Student: The target is late competence development protein ComFB from Thermotogota: MNKGDSPFLFENIMELVVDEVIEDLLKVPTLQVCRCDRCYIDIKALALNRLPPKYVVTERGEIFAKLGTFRNQVRVDVLKAVIEAIEIVRQRPSHSALSPVFKKE

The starting antibody Fv, numbered sequentially along its heavy (HC) and light (LC) chains, is: VH: EVQLVESGGGLVQPGGSLRLSCAASGLTISNDFMSWVRQAPGKGLEWVSVFLIPSFINNADSVKGRFTISRDNSKNTLYLQMNSLRAEDTAVYYCARDPLDDDSGVWGQGTTVTVSS VL: DIQMTQSPSSLSASVGDRVTITCRASQSSLSFFNWYQQKPGKAPKLLIYAASSLQSGVPSRFSGSGSGTDFTLTISSLQPEDFAIYYCQEWDFSRLVSTFGPGTKVDIK

A model of the two together, with the target as the first chain:
């Protein structure tokens, strides 16, 4: 969107926390789950469906302050939801099992 | 009553193997963070291994490649398979439920492993 | 990788004293922090989880605080049963590892 004239953002900040947690957990070297873009989106969708959305309207400069407070409040719930989602996707990926990506890079 | 009871410790020669068991009662250990923690005589606590789910396990660098954590949900039991044992593995081994956001942290009484020739 | 530090390594205190024990933890985006008490011949006992949450059955004279790298256990009025060794623990879930501090022995003065 090139409608960047608005000083405000409309965000589901639960999505941002979920992304942070998925990215951190996928760094764990012993974690055997596919890291392709499809599996990432599947993990994210499964986790978000177990969590309440948190829509906010905020100024562009304030998003990280709101995120920091919110992250602390929900971090365990998000961790649990993402771990469960990872196990589901590990066992039953939506894509073909021909070439799983266990490590990006 | 909530209990974790370790067993399987004993005297073993260097290079030998042991399997520790941690039987849980009064709680179900599936989807909980379960750890083995050891304490060498006169020393502090050292984390050894963790199991949450099959895709989410890890071992401390000092035991990686030699120890394997596993869980049998039907028996509500956590295991630690210890291979290629060394003298520095001599310790009391505790099974523990790791707390995150609740007050259900529980430790067993420990089982002693002695690695000596 | 980074060794967790804990200070002091030992202290002597009188009943009624305020005691403070400090740990320095890693800078991890996904970390959790606990405090334990251990008496001779016994398993460790959880006092504080999630940096500041009091375990059920633990007296309210125990409190935890801190964030980032510096975490503190406080005993507001030391009691005779509080003479023990205290350990901090960090979980770093971005690496799925845990580390204990080296311990602080609290002795009667």
């Amino acid at each position: 969107m090139n409608k960047g004239d608005s000083p405000f953002l409309f965000e589901n900040i639960m999505e941002l926390v979920v992304d942070e947690v998925i990215e951190d957990l996928l760094k764990v070297p012993t974690l055997q789950v596919c890291r392709c873009d499809r599996c990432y989106i599947d993990i994210k969708a499964l986790a978000l469906n177990r969590l309440p959305p948190k829509y906010v309207v905020t100024e562009r400069g304030e998003i990280f302050a709101k995120l920091g407070t919110f992250r602390n409040q929900v971090r365990v719930d998000v961790l649990k939801a993402v771990i469960e989602a990872i196990e589901i996707v590990r066992q039953r990926p939506s894509h073909s099992a021909l070439s799983p990506v266990f490590k990006k890079e | 009553e909530v209990q974790l009871v370790e067993s399987g410790g004993g005297l073993v020669q260097p290079g030998g193997s042991l399997r520790l068991s941690c039987a849980a009662s009064g709680l179900t250990i599936s989807n909980d963070f379960m750890s083995w923690v050891r304490q060498a005589p006169g020393k502090g606590l050292e984390w050894v291994s963790v199991f949450l789910i099959p895709s989410f396990i890890n071992n401390a660098d000092s035991v990686k490649g030699r120890f394997t954590i596993s869980r049998d949900n039907s028996k509500n039991t956590l295991y630690l398979q210890m291979n290629s044992l060394r003298a520095e593995d001599t310790a009391v081994y505790y099974c523990a439920r790791d707390p995150l956001d609740d007050d259900s942290g529980v430790w067993g009484q420990g089982t002693t492993v002695t690695v000596s020739s | 990788d980074i060794q967790m530090t804990q200070s002091p390594s030992s202290l002597s205190a009188s009943v009624g004293d305020r005691v403070t024990i400090t740990c320095r933890a890693s800078q991890s985006s996904l970390s959790f922090f606990n405090w334990y008490q251990q008496k001779p011949g016994k398993a460790p006992k959880l006092l504080i989880y999630a940096a500041s949450s009091l375990q059920s059955g633990v007296p309210s004279r125990f409190s935890g605080s801190g964030s980032g790298t510096d975490f503190t256990l406080t005993i507001s009025s030391l009691q005779p049963e509080d003479f023990a060794i205290y350990y901090c623990q960090e979980w770093d879930f971005s690496r799925l590892v845990s580390t204990f501090g080296p311990g602080t022995k609290v002795d009667i003065k």

Tutor: Every structure and binding outcome here is computed rather than measured.

Student: Assume HC F56V is introduced. Is binding predicted to drop?

Tutor: Yes, it's predicted to drop. HC Phe56 rests against the target's hydrophobic Leu25, Leu31 and Ile83, whereas valine cannot be placed reliably, leaving the cause uncertain. The starting design remains our reference, the best so far.

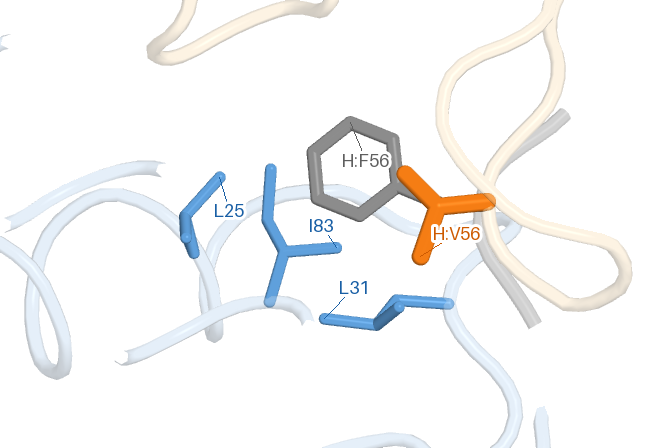
HC F56V, with the old side chain gray, the new one orange, and target Leu25, Leu31 and Ile83 blue. The close-ups each come from a single predicted structure, whose polar contacts are dashed; some don't hold up in repeat predictions, and the text doesn't count them.

Student: How does binding shift, if at all, with HC I53V?

Tutor: It shifts upward in the prediction, and this becomes the reference. Valine keeps isoleucine's branched, nonpolar character with one less carbon. Both touch target Ile83 and Glu87, so the contacts don't explain the gain.

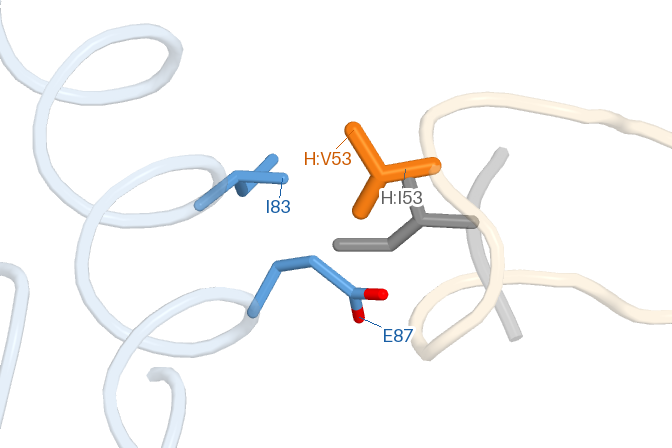
HC I53V beside target Ile83 and Glu87.

Student: What is the expected outcome of LC L30F?

Tutor: Likely comparable to the reference, so leucine stays. LC Leu30 meets target Val21, Asp24 and Leu25. Phenylalanine keeps Val21 and Asp24 but exchanges Leu25 for Leu79, plausibly an even hydrophobic trade.

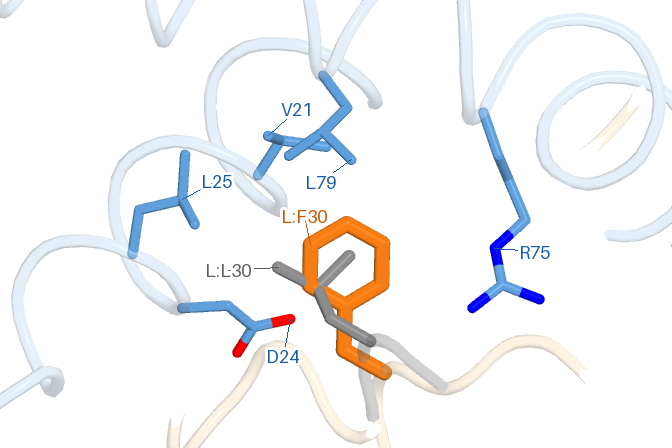
LC L30F with target Val21, Asp24, Leu25, Arg75 and Leu79.

Student: Suppose the swap is HC F56N. Is binding predicted to fall?

Tutor: Yes, it's predicted to fall sharply, and the reference stands. HC Phe56 covers target Leu25, Leu31, Ile83 and Ile86. A polar amide probably suits that greasy patch poorly, though asparagine's position is too uncertain to interpret.

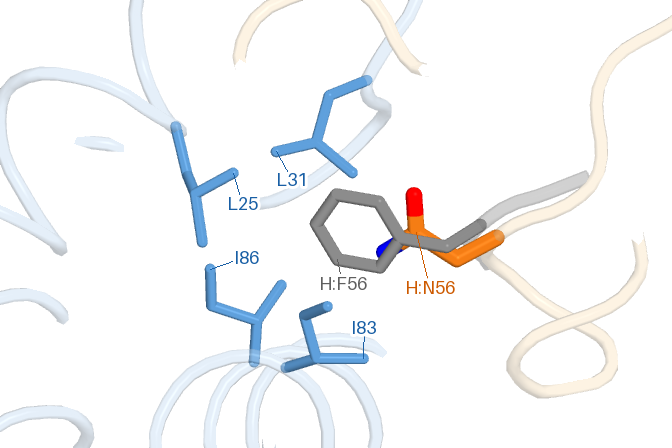
HC F56N, overlaid on the earlier design's pose, with target Leu25, Leu31, Ile83 and Ile86.

Student: Can you tell me whether binding shifts with HC S55E?

Tutor: Predicted binding shifts far downward, so serine stays. HC Ser55, in CDR-H2, hydrogen-bonds to target Glu87 through both backbone and side chain, and lies against Arg90. Glutamate has no dependable placement, but a longer, negative side chain might be repelled by Glu87.

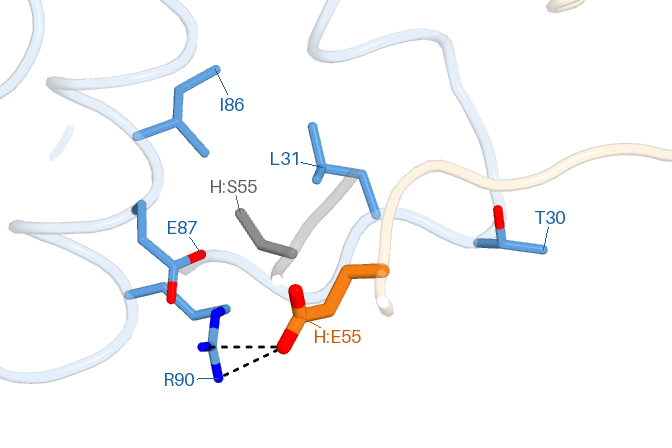
HC S55E near target Thr30, Leu31, Ile86, Glu87 and Arg90.

Student: Give me the expected result for LC L30Y.

Tutor: Likely level with the reference, which is unchanged. Tyrosine retains target Val21, gives up Asp24 and Leu25, reaches Leu79 and hydrogen-bonds to the backbone of Arg75. The new interactions may only offset those lost.

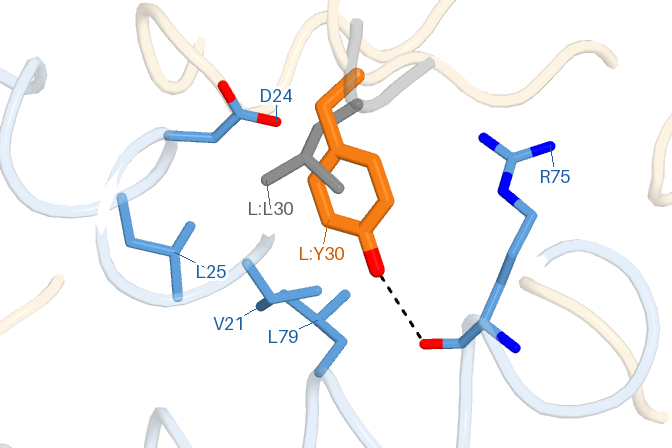
LC L30Y with target Val21, Asp24, Leu25, Arg75 and Leu79.

Student: Assume LC S29F comes next. Is binding predicted to drop?

Tutor: No, it's predicted to rise, and the swap is kept. In CDR-L1, serine's hydrogen bond to target Asp24 gives way to packing against Glu20, Arg71 and Arg75, plus a backbone hydrogen bond to Arg75. Long charged side chains have hydrocarbon stretches that can support a ring. That probably outweighs the losses, which include LC Leu30's contact with target Asp24.

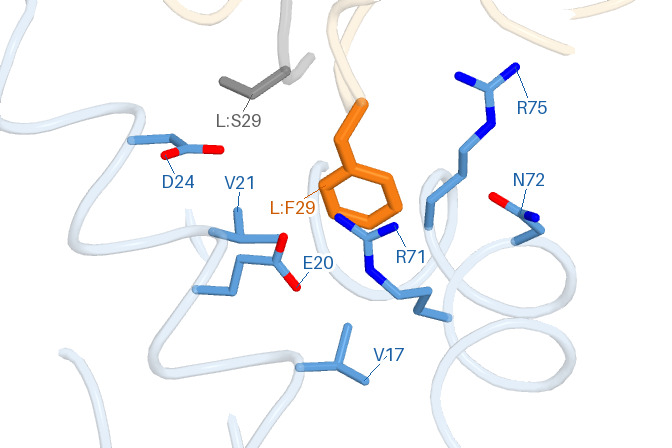
LC S29F among target Val17, Glu20, Val21, Asp24, Arg71 and Arg75.

Student: What shift, if any, comes with HC S55Q?

Tutor: A large downward one in modelled binding, so it's discarded. Glutamine touches target Gln32 and Arg90 but loses serine's hydrogen bonds to Glu87 and its backbone pairing with Gln32. HC Pro54 also leaves target Glu87, while LC Phe29 gains target Val21. Packing seems a poor substitute for those bonds.

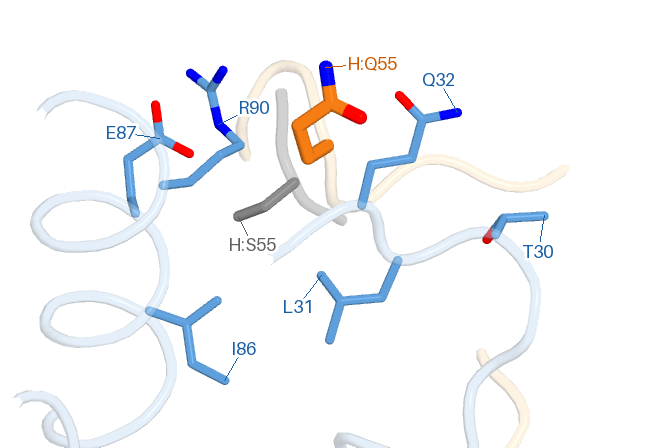
HC S55Q near target Gln32, Ile86, Glu87 and Arg90.

Student: How is LC L30M expected to compare?

Tutor: Likely impaired relative to the reference, so leucine remains. Methionine keeps target Val21 and trades Leu25 for Asp24 and Leu79, while LC Phe29 loses target Glu20. The aromatic swaps also gave up Leu25 without a net penalty, so the disturbed neighbour or methionine's flexibility may matter more.

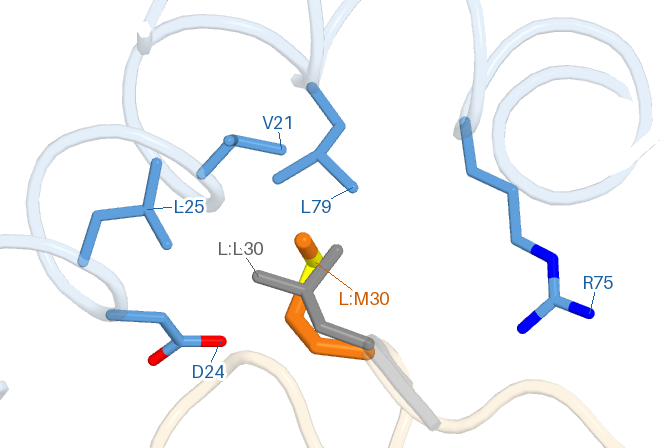
LC L30M with target Val21, Asp24, Leu25, Arg75 and Leu79.

Student: Suppose HC F56V is made in the current reference. Is binding predicted to drop?

Tutor: No, it's predicted to rise, giving a new reference. Valine holds target Leu31 and Ile86 while releasing Leu25 and Ile83. Elsewhere, HC Val53 picks up target Ile83, HC Asn58 hydrogen-bonds to target Thr30, and LC Phe29 reaches target Val21. HC Asp101 loses its salt bridge to target Lys80, and LC Leu30 and Phe32 lose target Leu25 and Leu79, respectively.

This same swap hurt the starting design. With HC I53V + LC S29F present, the interface may settle differently around a smaller residue, though neither earlier swap can be credited alone.

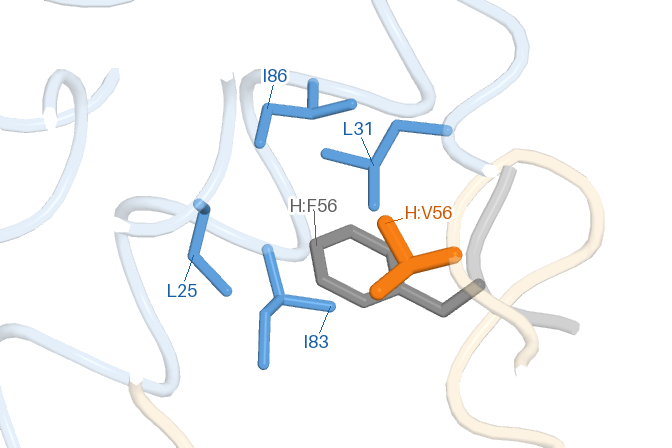
HC F56V beside target Leu25, Leu31, Ile83 and Ile86.

Student: Does binding shift with LC F32G?

Tutor: It's predicted to shift steeply downward, so phenylalanine stays. The ring lies on target Arg75 and Val76, whereas glycine only grazes Arg75. LC Phe29 also loses its packing and backbone bond to target Arg75, suggesting that LC Phe32 supports the loop. HC Val56 gains target Ile83, but HC Asp101 approaches the similarly charged target Asp77.

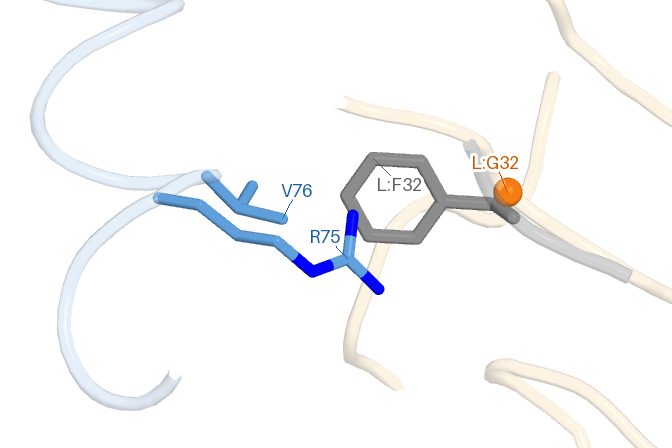
LC F32G beside target Arg75 and Val76.

Student: Report the expected outcome of HC D101F.

Tutor: Likely comparable to the reference, and it isn't adopted. In CDR-H3, aspartate touches target Val76, and phenylalanine adds Leu79, Lys80 and Ile83. LC Leu30 gains target Asp24 and LC Phe32 gains target Leu79, but HC Phe33 loses target Ile83 and LC Leu96 loses target Leu25. The gains and losses appear to cancel.

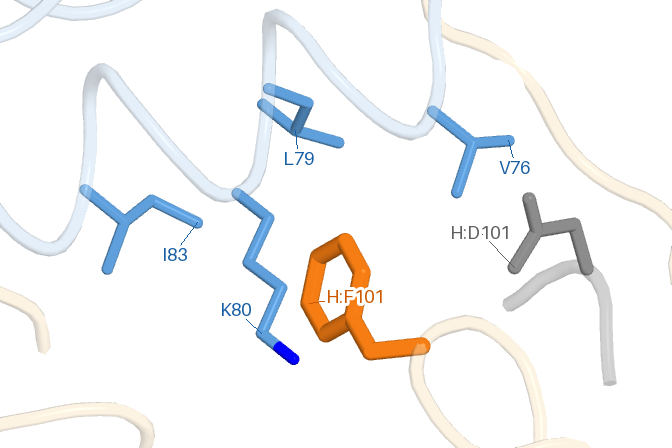
HC D101F, with the old binder overlaid on the new pose, near target Val76, Leu79, Lys80 and Ile83.

Student: Assume this step is HC S55V. Is binding predicted to fall?

Tutor: Yes, a large fall is predicted, so serine is retained. Valine contacts target Leu31, Gln32, Ile86, Glu87 and Arg90 and keeps the backbone bond to Glu87, but lacks serine's hydroxyl bond and its backbone pairing with Gln32. HC Val56 moves from target Leu31 and Ile86 to Ile83, which HC Val53 loses, while LC Phe32 gains target Leu79. The site seems to need a small hydrogen-bond donor.

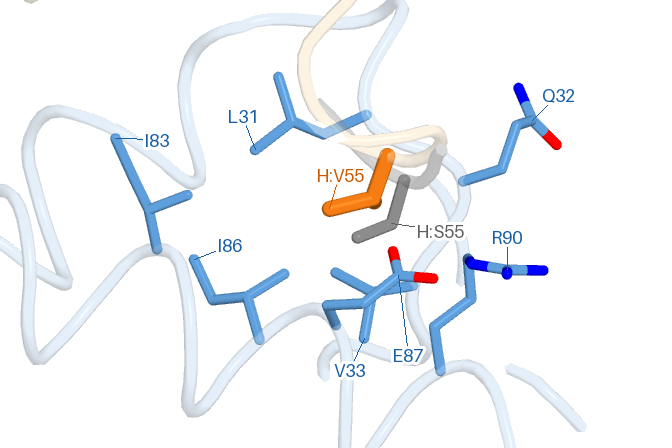
HC S55V among target Leu31, Gln32, Ile83, Ile86, Glu87 and Arg90.

Student: How does binding move, if at all, with HC I57P?

Tutor: Downward in the prediction, so isoleucine stays. Both residues make a backbone hydrogen bond to target Thr30. Further away, HC Leu100 loses target Val76 and LC Leu30 gains target Arg75. Proline may constrain CDR-H2 awkwardly, but the local contact doesn't explain the decline.

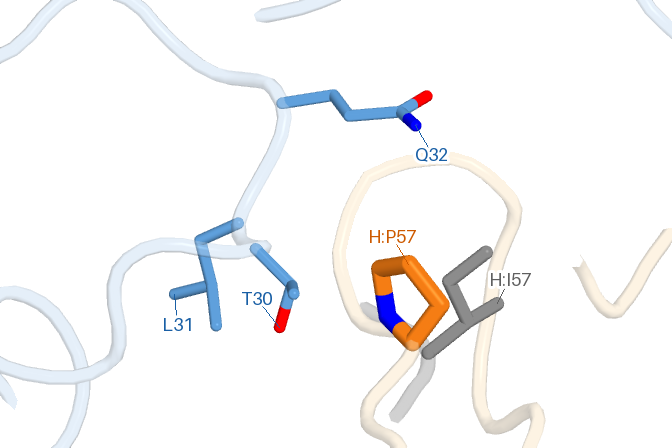
HC I57P beside target Thr30, Leu31 and Gln32.

Student: What is expected of HC F33I?

Tutor: Likely similar to the reference, which stands. HC Phe33, in CDR-H1, touches target Ile83, while isoleucine makes no consistent target contact. HC Val56 reaches target Ile83 instead and HC Ser55 adds packing against target Glu87, perhaps compensating.

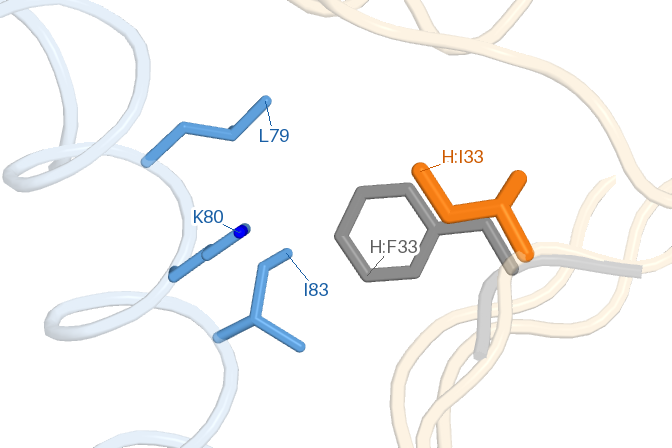
HC F33I near target Leu79, Lys80 and Ile83.

Student: Which design is best overall?

Tutor: HC I53V + HC F56V + LC S29F, with a confidently modelled interface and far better predicted binding than the start: VH: EVQLVESGGGLVQPGGSLRLSCAASGLTISNDFMSWVRQAPGKGLEWVSVFLVPSVINNADSVKGRFTISRDNSKNTLYLQMNSLRAEDTAVYYCARDPLDDDSGVWGQGTTVTVSS VL: DIQMTQSPSSLSASVGDRVTITCRASQSFLSFFNWYQQKPGKAPKLLIYAASSLQSGVPSRFSGSGSGTDFTLTISSLQPEDFAIYYCQEWDFSRLVSTFGPGTKVDIK

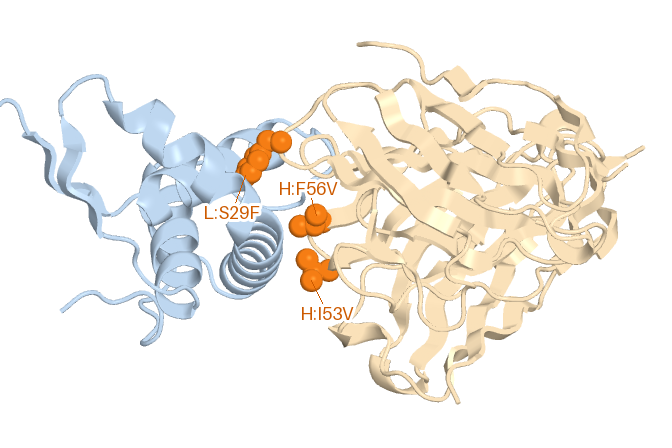
The final complex, with the target pale blue, the binder pale orange and the changed side chains as orange spheres.

Student: What does this target want from a binder?

Tutor: The predictions favor CDR-H2 anchored by HC Ser55, hydrogen-bonded to target Glu87 and Gln32, with HC Ile57 and Asn58 bonding to target Thr30. Around that serine they favor compact hydrophobic residues: HC Val53 against target Ile83 and Glu87, and HC Val56 against target Leu31 and Ile86, the latter helping only in the later background. In CDR-L1 they favor aromatic rings at LC 29 and 32, around target Arg75.

HC 33 and 101 each tolerate the hydrophobic swap tried, and LC 30 accepts rings in the earlier background, all without predicted gain. The predictions argue against glutamate, glutamine or valine at HC 55, asparagine at HC 56 and glycine at LC 32, and less strongly against proline at HC 57 and methionine at LC 30.